User: The target is elongation factor 1-beta from Neoptera, possibly a single domain: MTVSDLKSDKGVKEFDTFISDKSYVEGYEASQADLAVFAQFSKAPLDNTPHAKRWYNHMKSYSEAEKKNLPGQNKLPSGFSSSGAAPAKAKDDDDDDDVDLFGSDDEEDAEAARVREERLKAYNEKKSKKPALIAKSSIVLEVKPWDDETDMKEMERNVRTVEKEGLVWGASKLVPVGYGINKLQIMCVIEDDKVSVDDLVETIQEFEDFVQSVDIAAFNKI

The starting minibinder is: SEREELEEDIEYLKSTIATFERAVEVYERELYGNPDIYELIEETKRYIESLREELAILEELLAQ

Backbone model:
Amino acid sequence: MTVSDLKSDKGVKEFDTFISDKSYVEGYEASQADLAVFAQFSKAPLDNTPHAKRWYNHMKSYSEAEKKNLPGQNKLPSGFSSSGAAPAKAKDDDDDDDVDLFGSDDEEDAEAARVREERLKAYNEKKSKKPALIAKSSIVLEVKPWDDETDMKEMERNVRTVEKEGLVWGASKLVPVGYGINKLQIMCVIEDDKVSVDDLVETIQEFEDFVQSVDIAAFNKI
Amino acid sequence: SEREELEEDIEYLKSTIATFERAVEVYERELYGNPDIYELIEETKRYIESLREELAILEELLAQ
């Protein structure tokens, strides 16, 4: 699969196909490669390329500080060509214009060295002030009832009675799944070292009068 | 003491707020792959605001 020109409708359609079964251009987390590809777009993808639009809006949501901290190399992945066209392929080595290469001395003036030192000092102060982080994960569970006659308020009340050290329940929402049946979406946060997700799920499944099944709809380290 | 318990409750609430704020940030980045949780994320934001209101009350009590 190649993606030739992300400034053209054809290139965006090629990218839409490429990203249709992927969350990110490389691997399964956001990276500098995503930023390199993002910089190739001149406008937001339209509804006729829904996967590209999904990915574009996601990348657009990062702040500049967050973009700077993404891992990886800010280079186009294999199979991508630099947009803006006419540059000979030698410009692939120099597609830094599309990737905002302002970290080099080309943009540095008399105060850039001083600013770099101030940033390093501020970063070190933040790092030294930050306590050791407790590893936590955010989980969205989907708790499904047996039928449309199940008392969903009582089911949620039972779910929220589950107490474990390191577990904090969050917001919840009933989501229709069709045929008059709702599922309960409920968020919680766990301390990874204290709470087993498998144990939590099994505990919730013990409410056999209410709960047919529990699925993990989302699980993200935070 | 009563004051120590209040300070512990305030710190717990601050930690809880920060944790759910971080969770919302992470989920908003991941929503493209799971649009069915969009409304839950909005509900979580409302929950965070309710926790901030509780925090404000506790902080006023501590200042007395």
């Amino acid at each position: 699969m190649t993606v030739s020109d992300l400034k053209s409708d054809k290139g965006v359609k090629e990218f839409d196909t490429f990203i249709s079964d992927k969350s990110y251009v490389e691997g399964y987390e956001a990276s500098q490669a995503d930023l390199a590809v993002f910089a190739q777009f001149s406008k937001a993808p339209l509804d006729n390329t829904p996967h590209a639009k999904r990915w574009y809006n996601h990348m657009k949501s990062y702040s500049e500080a967050e973009k700077k901290n993404l891992p990886g190399q800010n280079k186009l992945p294999s199979g991508f060509s630099s947009s803006g066209a006419a540059p000979a392929k030698a410009k692939d080595d120099d597609d830094d214009d599309d990737v905002d290469l302002f970290g080099s001395d080309d943009e540095e003036d008399a105060e850039a060295a001083r600013v770099r030192e101030e940033r390093l000092k501020a970063y070190n102060e933040k790092k030294s002030k930050k306590p050791a982080l407790i590893a936590k994960s955010s989980i969205v569970l989907e708790v499904k009832p047996w039928d449309d006659e199940t008392d969903m308020k009582e089911m949620e009340r039972n779910v929220r009675t589950v107490e474990k050290e390191g577990l904090v329940w969050g917001a919840s929402k009933l989501v229709p799944v069709g045929y008059g049946i709702n599922k309960l979406q409920i968020m919680c946060v766990i301390e990874d070292d204290k709470v087993s997700v498998d144990d939590l799920v099994e505990t919730i499944q013990e409410f056999e009068d209410f709960v047919q099944s529990v699925d993990i709809a989302a699980f993200n380290k935070i | 003491s009563e004051r120590e318990e209040l300070e512990e409750d305030i710190e717990y609430l601050k930690s809880t707020i920060a944790t759910f704020e971080r969770a919302v940030e992470v989920y908003e980045r991941e929503l493209y792959g799971n649009p069915d949780i969009y409304e839950l994320i909005e509900e979580t934001k409302r929950y965070i605001e309710s926790l901030r209101e509780e925090l404000a009350i506790l902080e006023e009590l501590l200042a007395q």

Where does it sit?

Advisor: Its two helices lie against the target's strands, with binder Phe20, Tyr27 and Leu40 around target Met187. Binder Arg29 reaches a neighbouring helical region. All structures and outcomes here are computed predictions, unchecked by experiment.

User: Is binding worse or better with E25Q, E30G, D36T and L40K?

Advisor: Far worse, in the prediction. The variant has no reliable placement. Binder Leu40 normally rests against target Val140 and Met187, where burying a charged lysine is probably costly, though this trial cannot separate the four mutations.

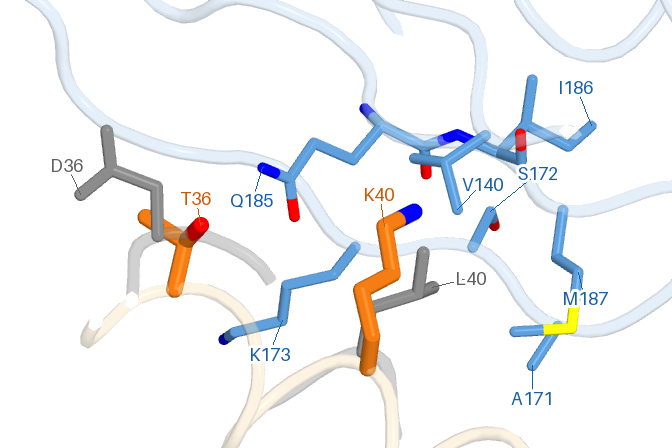
L40K and D36T on the earlier pose near target Val140, Gln185 and Met187, with old side chains gray, new ones orange and target residues blue. Each close-up shows one of several predicted models, with close polar atoms joined by dashes; a bond that most other predictions lack is treated as absent in the text.

User: Does binding survive E25R, R29T and N34V intact?

Advisor: No, it is predicted to weaken. Binder Thr29 loses arginine's packing against target His58 and Tyr62 and its salt bridge to Glu66. Binder Arg25 takes over that bridge and hydrogen-bonds to target Ser61, but the binder shifts, and its Tyr27 and Asp36 each lose a hydrogen bond. The relocated charge apparently does not compensate.

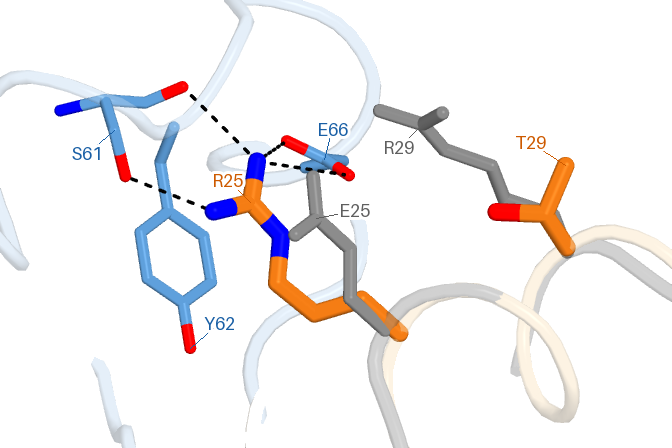
R29T and E25R near target Ser61, Tyr62 and Glu66, with the old binder laid onto the new pose.

User: What is expected of F20L, I41V and E43K relative to the running best?

Advisor: Binding is likely much impaired, with no dependable pose. Binder Phe20 covers target Val168, Gly170, Met187 and Val189, a nonpolar patch that the smaller leucine may fill poorly. Binder Ile41 and Glu43 only graze the target, but their mutations could contribute.

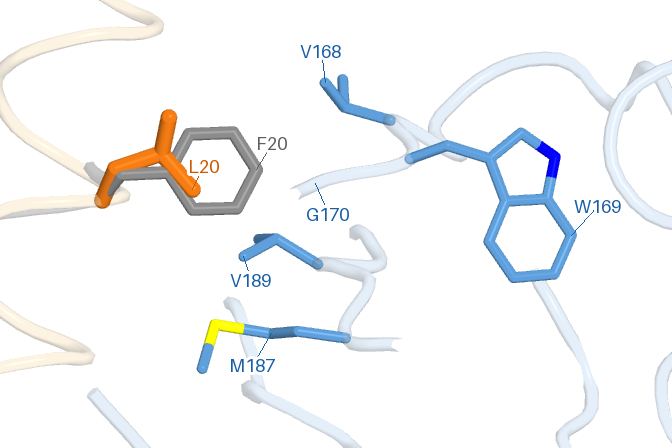
F20L on the earlier pose near target Val168, Gly170, Met187 and Val189.

User: Is it a worse binder after V26S, I37Q and Y47N?

Advisor: Yes, it is predicted to bind far worse, and its position becomes uncertain. Binder Val26 lies against target Asn220 and Ile222, and binder Tyr47 against target Gly170. All three mutations reduce nonpolar surface, which may matter collectively.

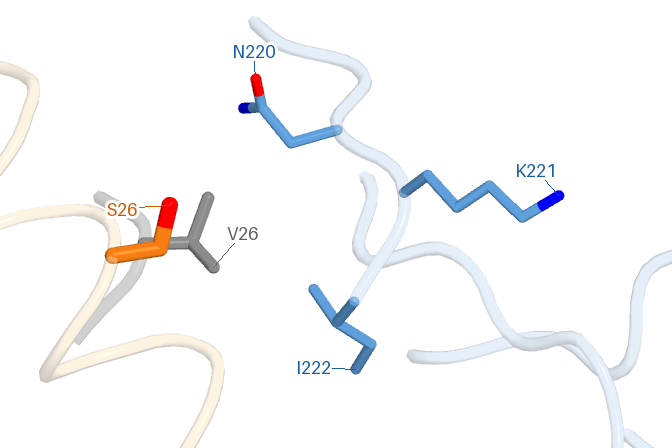
V26S on the earlier pose near target Asn220, Lys221 and Ile222.

User: How do F20H, R29E and Y47E affect the favourability of binding?

Advisor: It goes down sharply in the prediction, leaving no credible pose. Histidine brings polarity to the patch under binder Phe20, and a glutamate replacing binder Arg29 could repel target Glu66. The share due to Y47E is unknown.

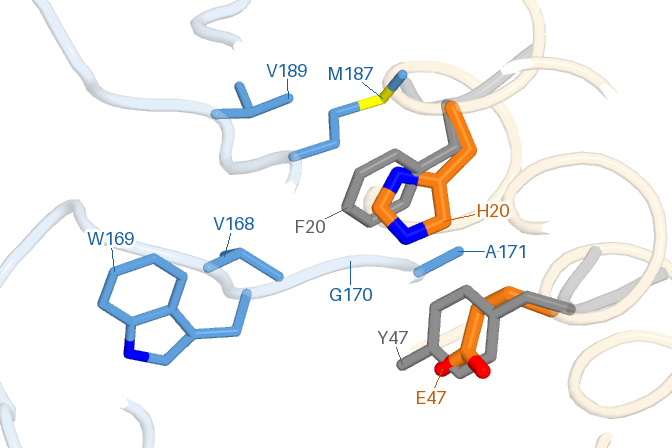
F20H and Y47E on the earlier pose near target Val168, Gly170 and Met187.

User: Is binding worse or better with R29Q, E30R, Y32H and L40Y?

Advisor: Much worse, as modelled, with no trustworthy placement. Glutamine cannot keep binder Arg29's salt bridge, and tyrosine may be too bulky for binder Leu40's seat among target Val140, Ala171 and Met187. The starting design remains the running best.

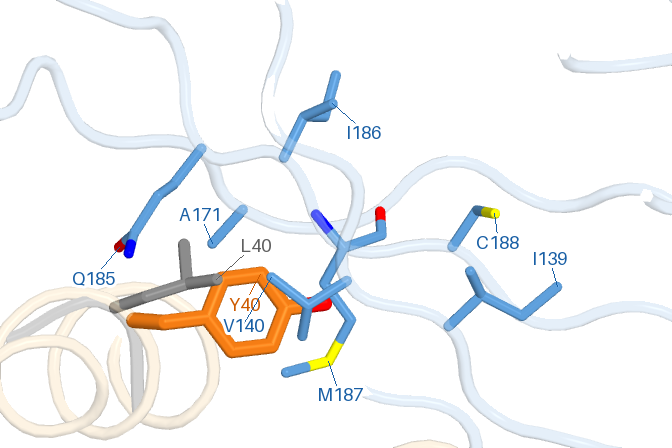
L40Y on the earlier pose near target Val140, Ala171 and Met187.

User: Does binding survive L31Y intact?

Advisor: Yes, and it is predicted to improve. Binder Leu31 has no lasting contact, whereas Tyr31 lies against target Ala218 and Asn220 and hydrogen-bonds to the latter. Its longer reach and hydroxyl seem to suit this partly polar strand. Binder Tyr32 also gains packing with target Tyr24 and a hydrogen bond to target Arg54. L31Y is carried forward.

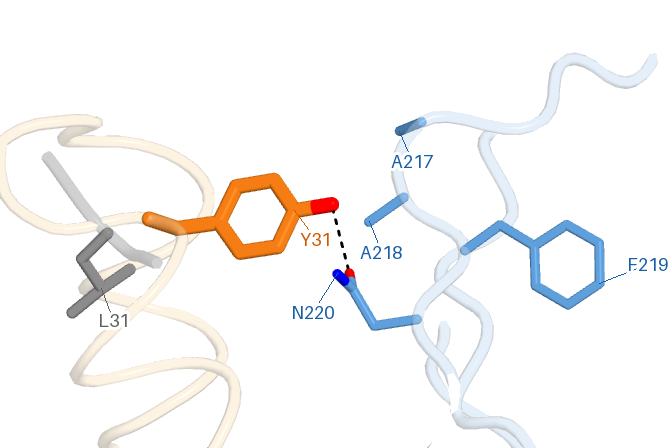
L31Y near target Ala218 and Asn220, with the old binder laid onto the new pose.

User: What is the expected outcome of D36E, I37M and K45H against this running best?

Advisor: Likely improved, and all three are kept. These positions only brush the target before and after. Binder Tyr47 gains a hydrogen bond to the backbone of target Trp169, while binder Tyr27 loses one to the backbone of target Ser138, along with some packing. The contacts do not clearly explain the gain.

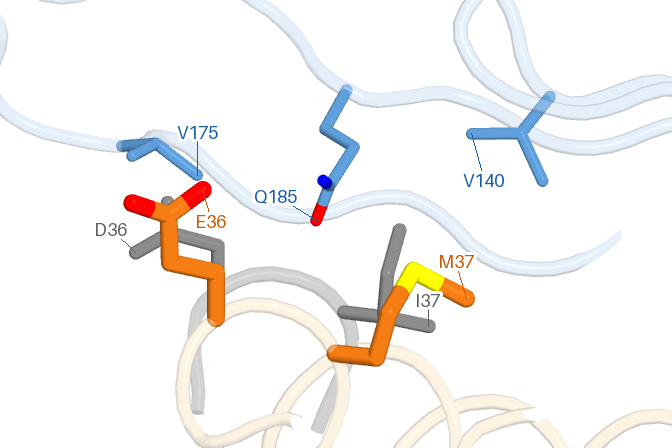
D36E and I37M near target Val140, Val175 and Gln185.

User: Is it a worse binder after E25A?

Advisor: No, predicted binding is about the same. Either side chain merely skims target Ser61, so the glutamate seems dispensable. The running best is unchanged.

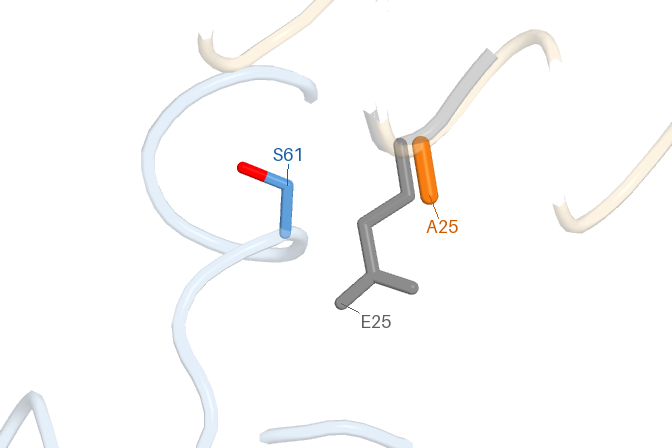
E25A near target Ser61.

User: How is the favourability of binding affected by T19V, R29M, H45Y and R46E?

Advisor: It is computed to fall steeply. Binder Val19 loses threonine's hydrogen bond to target Lys136, and removing binder Arg29 and Arg46 breaks salt bridges to target Glu66 and Asp47. The pose shifts, with binder Met29 meeting target Tyr123 and binder Tyr45 meeting target His58. That packing apparently cannot replace the polar pairings.

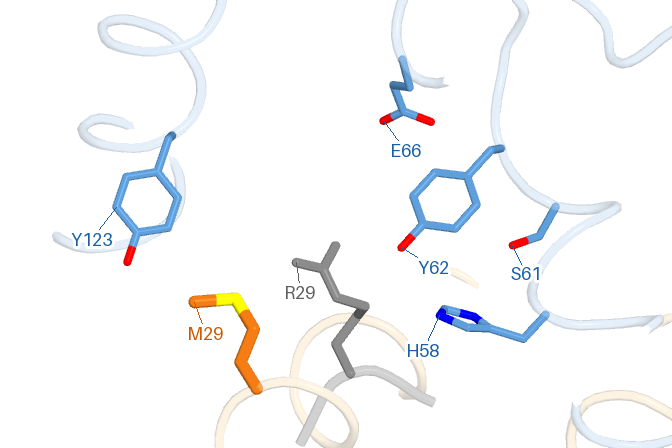
R29M near target Tyr62, Glu66 and Tyr123.

User: Is binding worse or better with F20N, E28A and R29E?

Advisor: Far worse, by prediction, and no convincing pose emerges. Asparagine is probably too small and polar to replace binder Phe20, and binder position 29 again has its charge reversed. Alanine also shortens binder Glu28, which rests against target Asn57, His58 and Ser61.

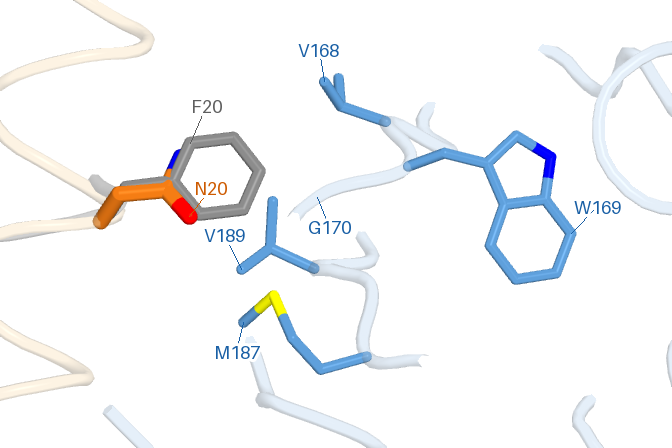
F20N on the earlier pose near target Val168, Met187 and Val189.

User: Does binding survive R3G intact?

Advisor: Yes, it is predicted to stay intact. Neither residue makes a steady contact with the target, which fits the neutral result. The mutation is not kept.

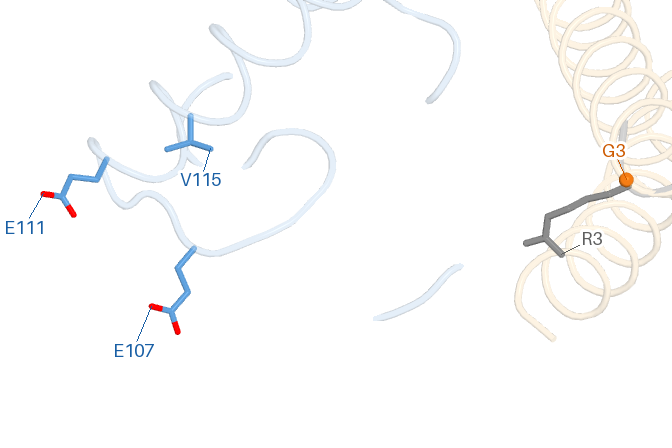
R3G with target Glu107, Glu111 and Val115.

User: What is expected of F20D, V26F and E28Q relative to the running best?

Advisor: Binding is likely severely impaired, with no reliable placement. Aspartate would put a charge on the nonpolar patch beneath binder Phe20, while the new binder Phe26 might crowd target Asn220 and Ile222. This trial isolates neither effect, nor that of E28Q.

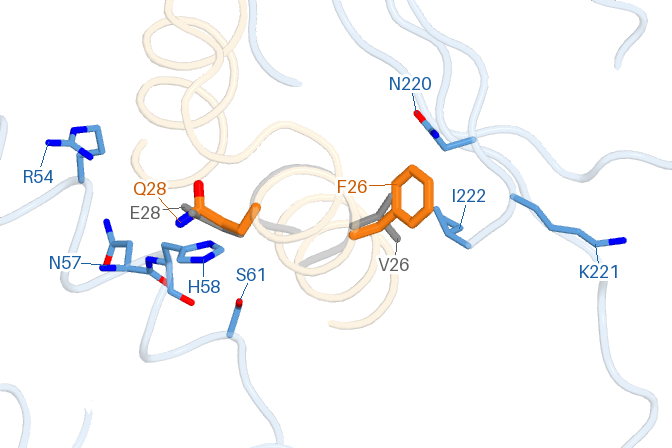
E28Q and V26F on the earlier pose near target Asn57, His58, Asn220 and Ile222.

User: Is it a worse binder after E25D?

Advisor: No, it is modelled to bind about equally. Aspartate sits more snugly against target Ser61 than glutamate does, with no evident benefit, so the running best stands.

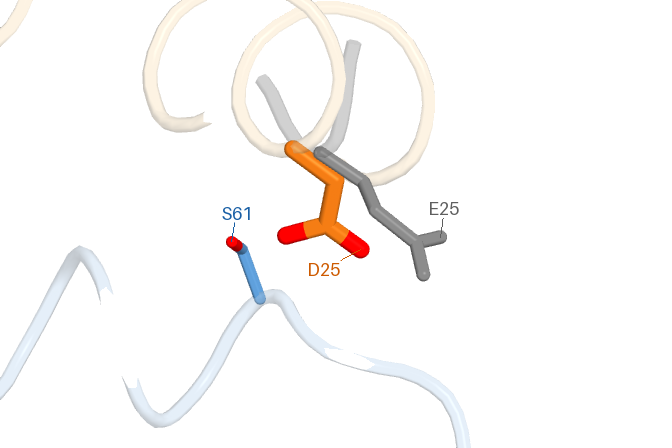
E25D near target Ser61.

User: How does E36Q affect the favourability of binding?

Advisor: It is essentially unaffected in the prediction. Both side chains just graze target Gln185, suggesting that the charge matters little in this design. Binder Glu36 stays.

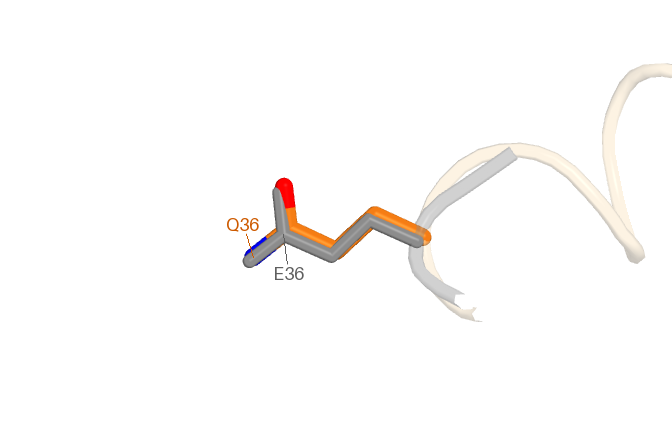
E36Q, with no target residue close enough to be drawn.

User: Is binding worse or better with T19D, E25A, V26I and Y47D?

Advisor: Better, as predicted, and all four are kept. Binder Asp19 replaces threonine's hydrogen bond to target Lys136 with a salt bridge and adds contact with target Ile222. Binder Ile26 retains valine's partners, and Ala25 has no steady contact. Binder Asp47 trades tyrosine's contacts with target Trp169 and Gly170 for packing against Ala171 and a hydrogen bond to its backbone.

Elsewhere, binder Glu36 and Glu43 gain packing, while binder Tyr27 loses its hydrogen bond to target Ser138. The new salt bridge plausibly helps, but no single mutation can be credited.

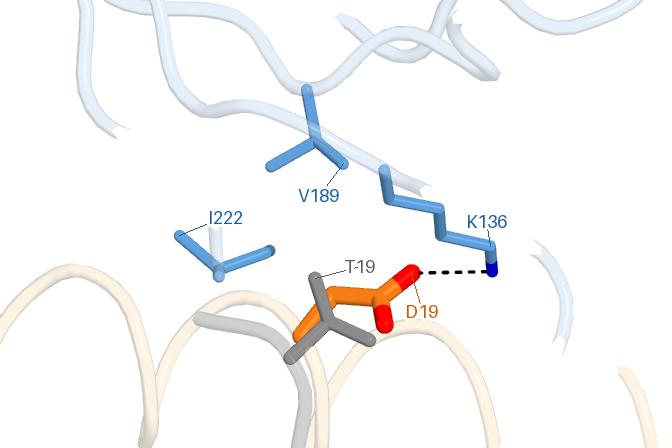
T19D near target Lys136, Val189 and Ile222.

User: Which design is best overall?

Advisor: The one carrying T19D, E25A, V26I, L31Y, D36E, I37M, K45H and Y47D. Its interface is confidently modelled, and it is predicted to bind far better than the start.

Its sequence is: SEREELEEDIEYLKSTIADFERAVAIYEREYYGNPEMYELIEETHRDIESLREELAILEELLAQ

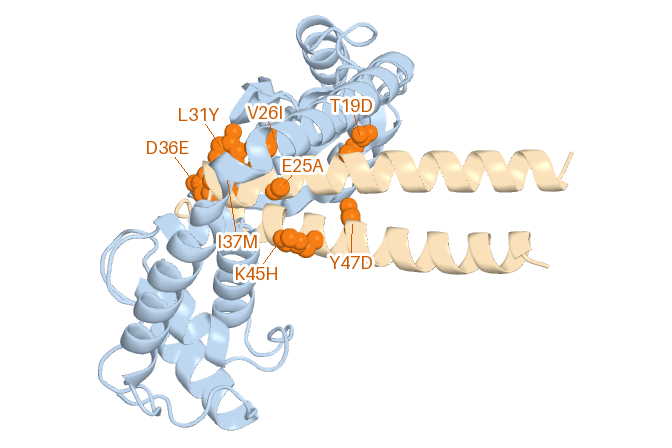
The final complex, with the target pale blue, the binder pale orange and side chains that differ from the start as orange spheres.

User: What does this target want from a binder?

Advisor: The predictions favour a nonpolar centre, with binder Phe20 over target Val168, Gly170, Met187 and Val189, and binder Leu40 and Tyr27 against target Val140 and Met187. Valine or isoleucine at binder position 26 suits target Ile222.

Around it, they favour matched polar partners: binder Asp19 with target Lys136, binder Arg29 with target Glu66, and binder Arg46 with target Asp47. Binder Tyr31, reaching target Ala218 and Asn220, is the only gain traced to a single mutation. Binder positions 3, 25 and 36 tolerate the single mutations tried, and position 47 can hold tyrosine or aspartate.

The predictions argue against replacing binder Phe20 or Arg29, putting lysine or tyrosine at 40, or putting serine or phenylalanine at 26, although each warning rests on trials with several mutations at once.